This site asks a binder to cover hydrophobic side chains without stranding the charges around them. The target is a muconolactone isomerase domain-containing protein from Bacteroidota, and the largely helical surface in question mixes leucine, methionine and isoleucine with serines and acidic residues. Every structure and effect described here was computed by a model that predicts and rates the interface; none was measured.

Target sequence: MSQYMVEFDLPTVLDEGFENRIPAQRLKVEELMEKGFLLSYSLSVDRHKLWCIFKADSELEVMESISEFPLIKYMTPMITELMFHNMVAARIPLFSLN

Starting antibody Fv: VH: QVQLQESGPGLVKPSETLSLTCTVSGFSVSKSGWHWVRQAPGKGLEWLGVIFAIDLTRYNTPFTSRLTISVDTSKNQFSLKLSSVTAADTAVYYCARNSLREDGHWGQGTLVTVSS VL: EIVLTQSPDFQSVTPKEKVTITCRASQSVSKLLHWYQQKPDQSPKLLIKHASILESGIPSRFSGSGSGTDFTLTINSLEAEDAATYYCQQLYSLPLTFGQGTKLEIK

A model of the two together, with the target as the first chain:
């Protein structure tokens, strides 16, 4: 699997259609993060830029994943394959019940 | 069963816009990615572009200024418009659903001739 | 853009023989490569997906192998109906690209 940065441009003016989709967008983001496909997301202070890091087998798979975002029609993505992505991560214990 | 069928005029005049429609049955066009591919007579296959959902598109570099792919959810169709055509655009045009997550499905193809 | 180069461009073959067609990518495509068969006046037919997975309904004499940059389609004991043009396609990176094709004919 490879890692991809997706930068989205968001609209300056938010209409009712955008606002009504925010709860579904949050659920979709949580789903992708729980499955390990979305590694991080960040929103700029002015809310004009959203950055996501995806784990995927191909650029086509990234396109397919972001097309499932309820807000995709309001956002313009630019996809860049990453050579690497390093971050400080909390160590999460794994429990086994053999 | 997913089935794809191309339709549109078989003859287009130079400098005009080539317009084709792919009718999808057995699956919702608003899901998955939908591709256009063409093949000039006696030549190889050339990928033109893809649309996901109703407006998430990527086009092959030579076509970015001339190609529009769109979706009509009410008819379960997706379409191709290629502007300013020349004889070099004469080809069989295929619509397809072709991704890593789905079975490959191709239409039967439709020949479009660009001629005066 | 990833260029796929097939070899040979053309091959005349005797029935019952083993046929090998190669596809070389200009950069790694992992295993994200498909093989298609196209007969005259027909749409391409998917034979092999993900380098080595035989599509449903395709005869077992067809097989695929490879990863990264070097891929092979093998026809084990060629039959007359296998006369066609064969294409590889990568699905790793947009734009999607095809090899130039390999035409097989029966001697």
């Amino acid at each position: 699997m490879s890692q991809y940065m997706v930068e989205f441009d968001l609209p300056t003016v938010l209409d009712e259609g955008f606002e009504n989709r925010i709860p579904a967008q949050r659920l979709k983001v949580e789903e992708l993060m729980e499955k390990g496909f979305l590694l991080s997301y960040s929103l700029s202070v002015d809310r004009h830029k959203l950055w996501c890091i995806f784990k995927a087998d191909s650029e086509l798979e990234v396109m397919e994943s972001i097309s499932e975002f309820p807000l995709i029609k309001y956002m313009t993505p630019m996809i860049t394959e990453l050579m690497f992505h390093n971050m400080v991560a909390a160590r999460i214990p794994l429990f086994s019940l053999n | 069963q997913v089935q794809l069928q191309e339709s549109g005029p078989g003859l287009v005049k130079p400098s005009e816009t080539l317009s084709l429609t792919c009718t999808v049955s057995g699956f919702s066009v608003s899901k998955s990615g939908w591709h256009w591919v063409r093949q000039a007579p006696g030549k190889g296959l050339e990928w033109l572009g893809v649309i996901f959902a109703i407006d998430l598109t990527r086009y092959n570099t030579p076509f970015t200024s001339r190609l529009t792919i769109s979706v009509d959810t009410s008819k379960n169709q997706f379409s191709l418009k290629l502007s300013s055509v020349t004889a070099a655009d004469t080809a069989v045009y295929y619509c397809a659903r072709n991704s890593l997550r789905e079975d490959g499905h191709w239409g039967q193809g439709t020949l479009v001739t660009v001629s005066s | 853009e990833i260029v796929l180069t097939q070899s040979p461009d053309f091959q005349s073959v005797t029935p019952k023989e083993k046929v090998t067609i190669t596809c070389r990518a200009s950069q790694s495509v992992s295993k994200l490569l498909h093989w298609y068969q196209q007969k005259p006046d027909q749409s391409p037919k998917l034979l092999i997906k993900h380098a080595s997975i035989l599509e449903s309904g395709i005869p077992s004499r067809f097989s695929g192998s490879g990863s990264g940059t070097d891929f092979t389609l093998t026809i084990n004991s060629l039959e007359a109906e296998d006369a066609a043009t064969y294409y590889c396609q990568q699905l790793y990176s947009l734009p999607l690209t095809f090899g130039q094709g390999t035409k097989l004919e029966i001697k």

H: and L: mark the binder's heavy and light chains, and target residues have no prefix. Numbering is sequential along each chain. Each round was made on the baseline, the best design up to that point.

## Round 1: H:L56I

In CDR-H2, H:L56 lay against M63, I66, S67 and P77. Substituting isoleucine ranked worse. Only the P77 contact survived, and L:Y92 lost its hydrogen bond to E81, although H:L100 gained packing with L60 and E61. The isomers are equally large, so branching nearer the backbone probably fitted this patch less well.

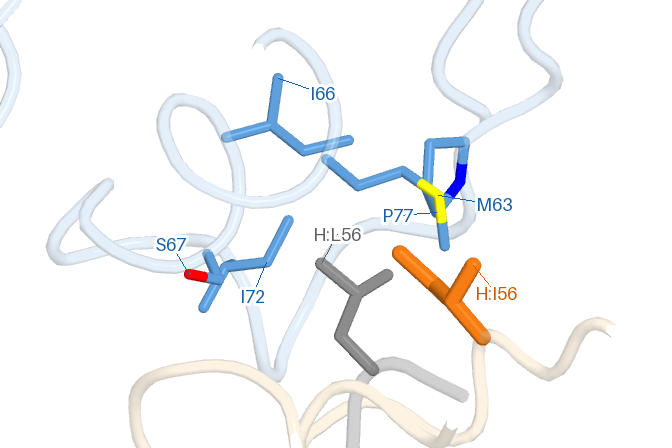
H:L56I beside M63, I66, S67, I72 and P77, with the old side chain gray, the new one orange and target residues blue. Throughout, dashed lines are the polar contacts of just the one model drawn; the text counts only contacts that most of the models share.

## Round 2: H:L56W

Tryptophan replaced the same leucine over M63, I66, S67 and P77. The variant scored below the baseline. The indole only grazed M63 and P77, and while H:I54 and H:L100 gained contacts, L:Y92 lost its hydrogen bonds to S2 and E81. The ring may have been too bulky to settle into the patch.

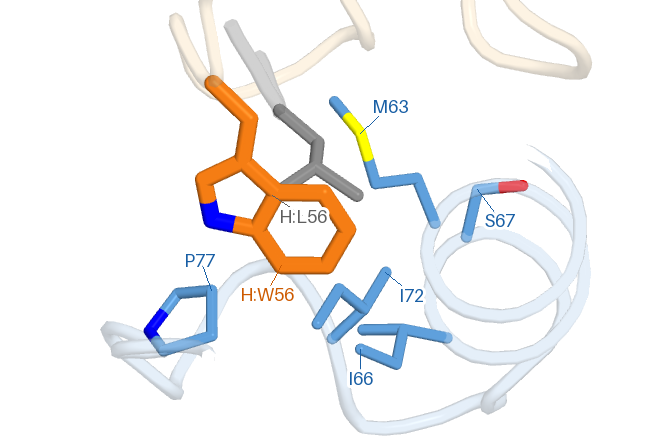
H:L56W with target residues M63, I66, S67, I72 and P77.

## Round 3: H:F52R and H:R101H

H:F52 in CDR-H2 covered L60, M63, E64 and S67, while H:R101 in CDR-H3 formed a salt bridge with E64 and a hydrogen bond to S65. With arginine and histidine in their respective places, the design ranked far worse. The model could not place the binder reliably, so no new contacts could be read. Losing the aromatic cover was a plausible cause, but the substitutions were not separated.

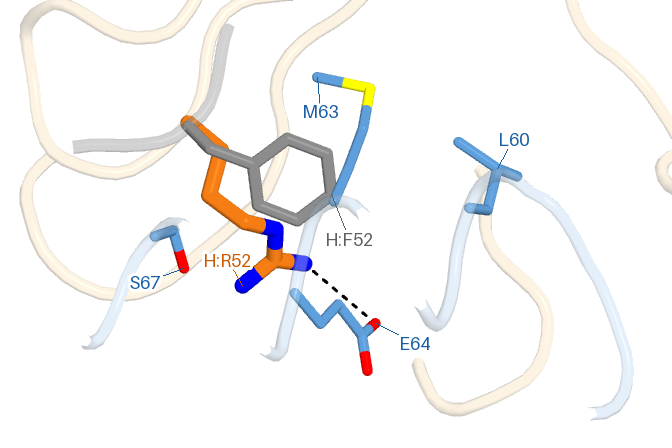
H:F52R with target residues L60, M63, E64 and S67.

## Round 4: H:L100Q

H:L100 in CDR-H3, which only brushed S58, became glutamine. Predicted affinity increased, and the substitution joined the baseline. The amide hydrogen-bonded to S58, suggesting that this hydroxyl was better served by a polar partner than by a loosely placed hydrocarbon.

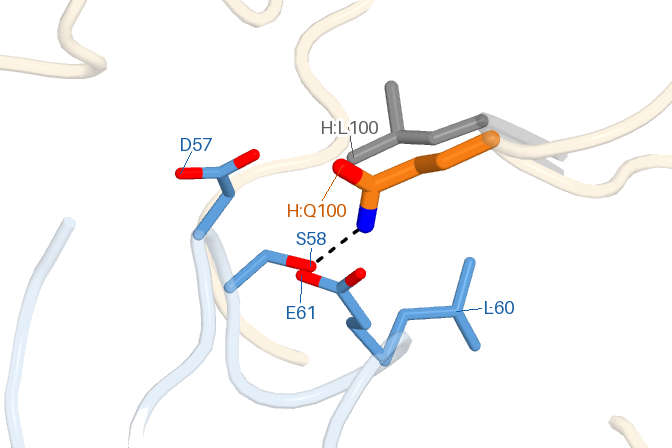
H:L100Q with target residues D57, S58, L60 and E61.

## Round 5: L:L32N

Asparagine replaced L:L32, a CDR-L1 residue resting on D57 and S58. This design ranked better and became the baseline. L:N32 hydrogen-bonded to the D57 backbone and L:Y92 gained packing on D57 and S58, though H:R101 lost a salt bridge with E61 and its bond to S65. A small amide apparently suited this polar stretch and may have left room for the tyrosine.

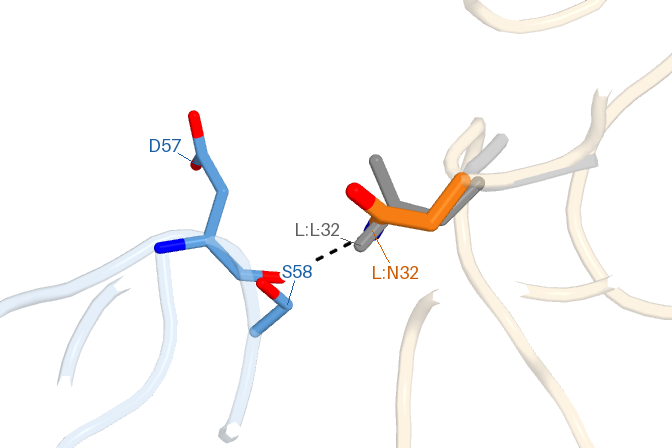
L:L32N with target residues D57 and S58.

## Round 6: H:D55N

H:D55 in CDR-H2 made marginal contact with K73. Changing it to asparagine made the design less likely to bind, by the model. The amide merely skimmed K73 and P77, and H:R101 regained its bond to S65. These contacts did not explain the drop; a longer-range attraction between aspartate and K73 may have been lost.

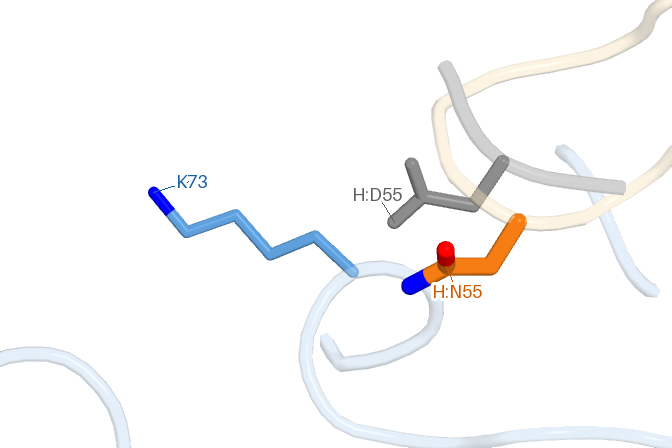
H:D55N near K73, with the old binder laid onto the new pose.

## Round 7: H:I54Q

H:I54 in CDR-H2 had no consistent partner on the target. The glutamine variant scored above the baseline and was carried forward. It hydrogen-bonded to R21 and the F69 backbone and leaned on I72, while H:F52 lost its packing with L60. Glutamine's reach and polar tip probably put an idle position to use.

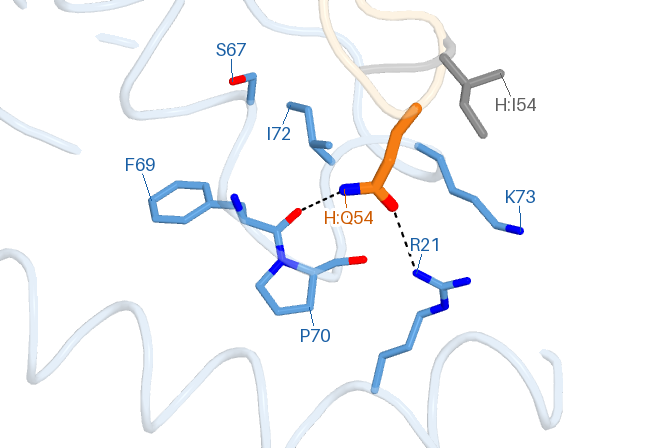
H:I54Q with target residues R21, S67, F69, P70, I72 and K73.

## Round 8: H:S99L

Leucine replaced H:S99, which hydrogen-bonded to E64 from CDR-H3. Predicted affinity decreased. The leucine found no lasting contact, H:Q54 traded R21 for the S67 backbone, and H:F52 returned to L60. Either the missing hydroxyl or the added nonpolar bulk near a carboxylate could have been responsible.

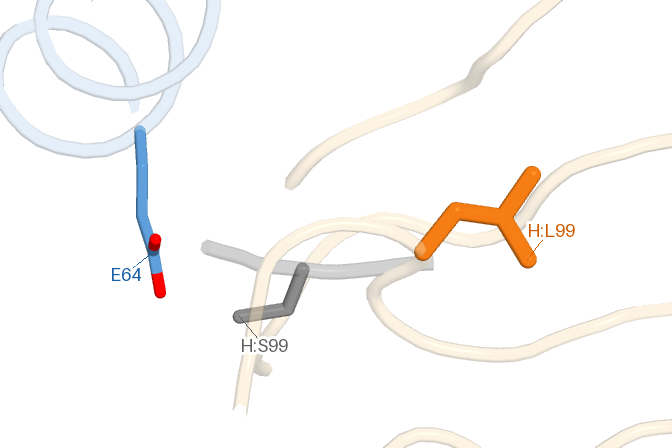
H:S99L with target residue E64.

## Round 9: H:S99A

The same serine, bonded to E64, became alanine. The design ranked level with the baseline and was not kept. The bond disappeared again, while H:H35 and H:F52 gained packing on L60 and H:Q54 reached the S67 backbone. The serine's bond thus looked dispensable, making bulk the likelier cause of leucine's penalty.

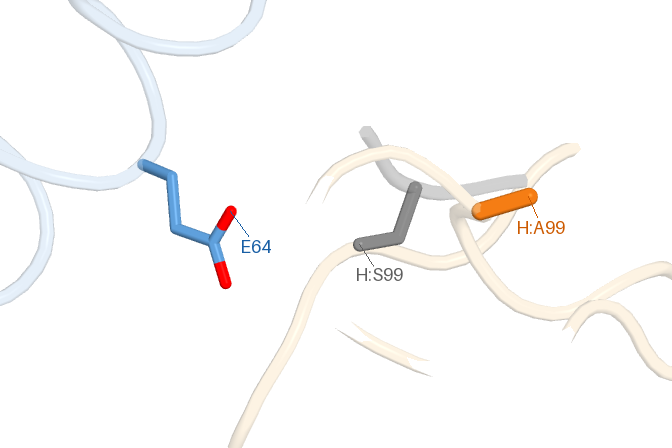
H:S99A with target residue E64.

## Round 10: H:L56I and H:R58Y

In CDR-H2, H:L56 now contacted M63, I66, S67, I72 and P77, and H:R58 lay along M63 and hydrogen-bonded to the P77 backbone. The isoleucine and tyrosine pair scored below the baseline. H:I56 retained only S67 and I72, H:Y58 made no stable contact, and H:Q54 exchanged R21 for the S67 backbone. Uncovering M63 and P77 probably hurt, but since H:L56I had already ranked worse alone, the tyrosine's share was unclear.

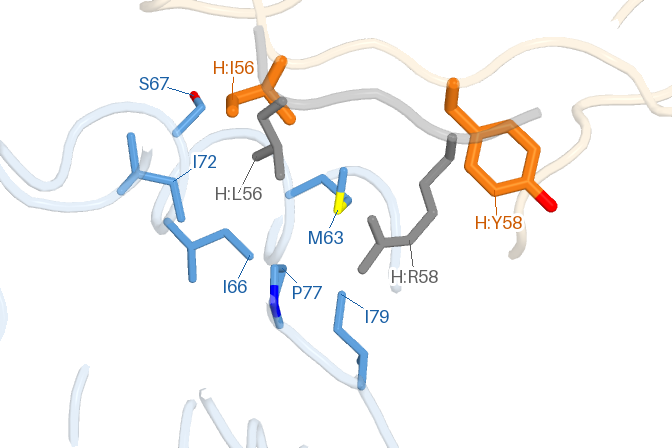
H:L56I and H:R58Y with target residues M63, I66, S67, I72, P77 and I79.

## Round 11: H:T57I and L:L91T

H:T57 in CDR-H2 scarcely met M63, and L:L91 in CDR-L3 sat at the fringe of S58 and L60. Substituting isoleucine and threonine, respectively, left predicted affinity about the same, and the baseline stood. H:I57 had no regular contact and L:T91 remained marginal, so probably little was gained or lost at either position.

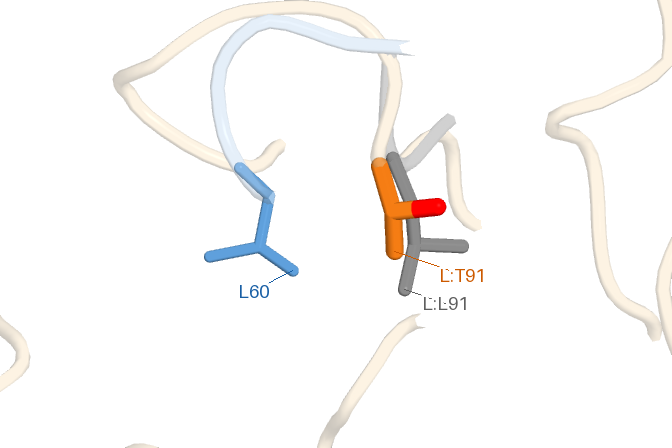
L:L91T with target residue L60.

## Round 12: H:L56H

Histidine took the place of H:L56 on M63, I66, S67, I72 and P77. The design scored far below the baseline. The imidazole hydrogen-bonded to the I72 and M75 backbones and packed against I72 and P77, but left M63, I66 and S67. Neighboring contacts shifted too, with H:Q54 losing its bonds to R21 and F69. New polar bonds apparently could not replace leucine's fit, which isoleucine and tryptophan had also failed to match.

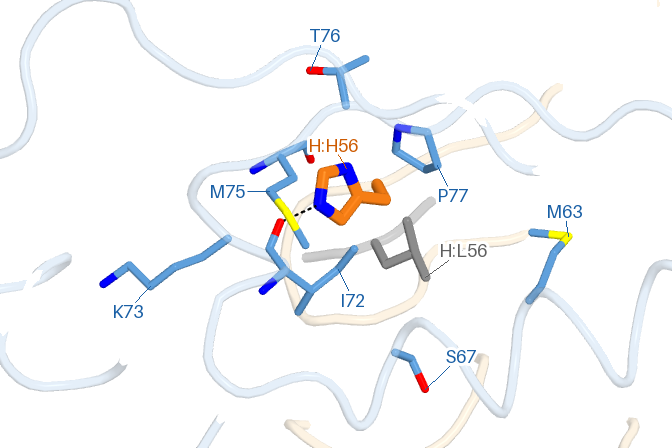
H:L56H with target residues including M63, S67, I72, M75 and P77.

## Round 13: H:H35N

H:H35 in CDR-H1, in faint contact with L60, became asparagine. The ranking hardly moved, and histidine was retained. Asparagine did not engage the target, and H:S99 lost its bond to E64, another sign that this bond mattered little.

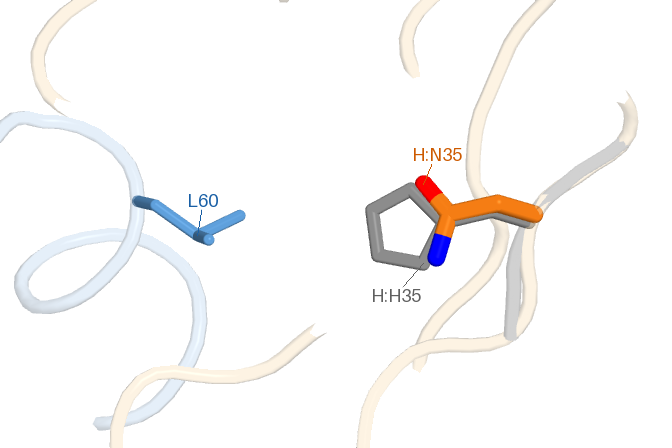
H:H35N with target residue L60.

## Round 14: H:N98Y and L:L91Y

Tyrosines replaced H:N98 in CDR-H3, which grazed L60, and L:L91, which grazed S58 and L60. The pair scored on a par with the baseline and was set aside. Both rings remained peripheral, while H:F52 regained L60 and H:Q54 switched from R21 to the S67 backbone. Extra size alone did not seem to produce close packing here.

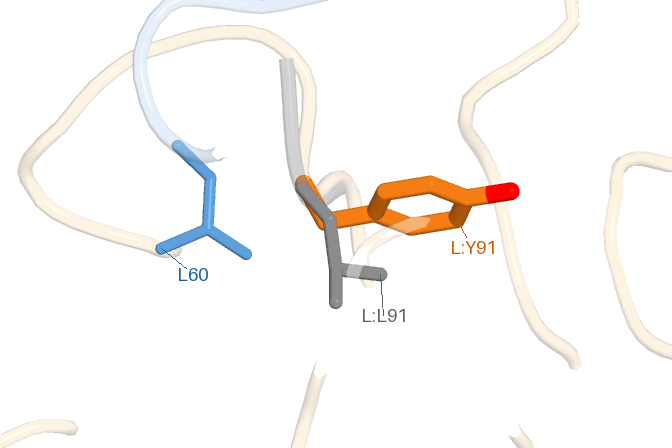
L:L91Y with target residue L60.

## Round 15: L:Y92F

L:Y92 in CDR-L3 hydrogen-bonded to S2 and E81, lay against D57, S58 and E81, and bonded backbone to backbone with E59. With phenylalanine there, the design was about as likely to bind, by the model, and tyrosine stayed. The hydroxyl's bonds vanished but the packing and backbone bond persisted, suggesting that these mattered more. Elsewhere, H:F52 picked up L60 and H:E102 came near the like-charged E64.

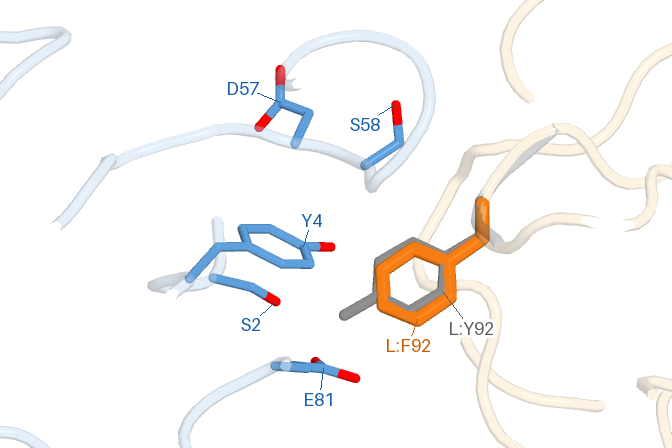
L:Y92F with target residues S2, Y4, D57, S58 and E81.

## Round 16: L:S93R

Arginine replaced L:S93, a CDR-L3 residue hydrogen-bonded to E59. Predicted affinity was essentially unchanged, so serine remained. The arginine formed a salt bridge with E81 instead. This was perhaps an even trade, since ordering and desolvating a long charged side chain can offset its attraction.

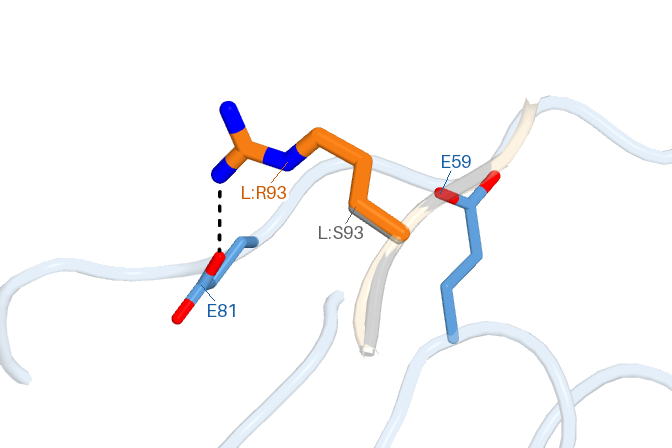
L:S93R with target residues E59 and E81.

## Round 17: H:A53P and L:L91I

H:A53 in CDR-H2 lacked a persistent contact, and L:L91 only bordered S58 and L60. Proline and isoleucine together ranked better, and both entered the baseline. H:P53 settled against S67 and L:I91 against L60, which H:F52 also regained, while H:Q54 moved from R21 to the S67 backbone. Closer packing, and perhaps a stiffer loop, could explain the gain, but neither substitution was tested alone.

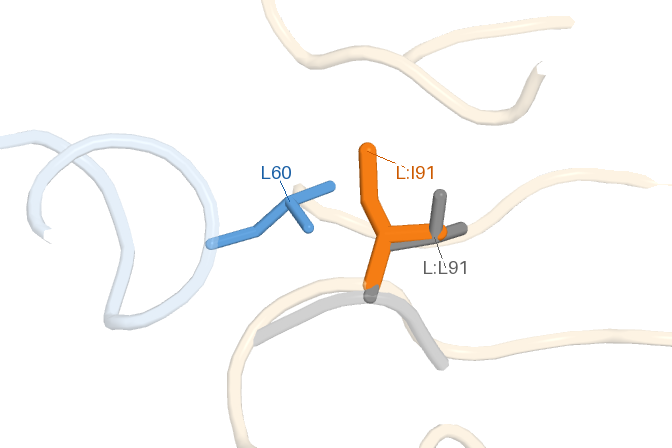
L:L91I with target residue L60.

## Round 18: H:S99A and H:R101H

H:S99 still bonded to E64, while H:R101 now rested on F37, formed salt bridges with E61 and E68, and hydrogen-bonded to S65. The alanine and histidine variant ranked about the same and was not adopted. H:A99 made no firm contact, and H:H101 bonded to E64. H:Q100 gave up its bonds to S58 and E64 and packed against L60, which L:I91 left. The contacts did not explain this tolerance, but it pointed to H:F52R as the likelier culprit in round 3, albeit on a different baseline.

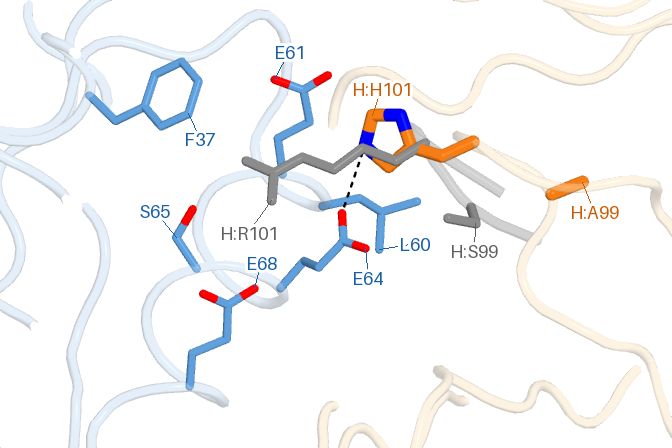
H:R101H and H:S99A with target residues F37, L60, E61, E64, S65 and E68.

## The resulting design

The best design came from round 17 and ranked far better than the start. It carried H:A53P, H:I54Q, H:L100Q, L:L32N and L:L91I, and its interface was predicted with confidence.

Final sequences: VH: QVQLQESGPGLVKPSETLSLTCTVSGFSVSKSGWHWVRQAPGKGLEWLGVIFPQDLTRYNTPFTSRLTISVDTSKNQFSLKLSSVTAADTAVYYCARNSQREDGHWGQGTLVTVSS VL: EIVLTQSPDFQSVTPKEKVTITCRASQSVSKNLHWYQQKPDQSPKLLIKHASILESGIPSRFSGSGSGTDFTLTINSLEAEDAATYYCQQIYSLPLTFGQGTKLEIK

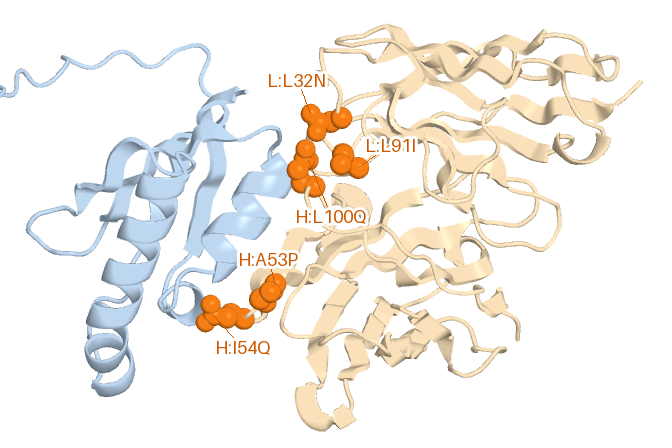
The final complex, with the target pale blue, the binder pale orange and side chains that differ from the start as orange spheres.

## What the predictions favored

The predictions favored close hydrophobic packing from CDR-H2, with H:F52 over L60, M63 and E64, and H:L56 over M63, I66, S67 and P77. Leucine outranked every alternative tried at its position. The cases for H:F52 and for H:R58, which spanned M63 and P77, rested on paired substitutions, as did the benefit of H:P53 and L:I91.

Around that core, the model preferred neutral amides to aliphatic side chains where hydrogen bonds were within reach: H:Q54 at the S67 and F69 backbones, H:Q100 at S58 and L:N32 at the D57 backbone. CDR-L3 held E59 through the backbones of L:Y92 and L:L94, and phenylalanine served about as well as that tyrosine.

Despite the acidic surface, adding a salt bridge at L:S93 made little difference, as did losing those of H:R101 alongside H:S99A. The predictions argued against reshaping H:L56, placing a bulky hydrophobe at H:S99, neutralizing H:D55 and, less certainly, putting a charge in place of H:F52.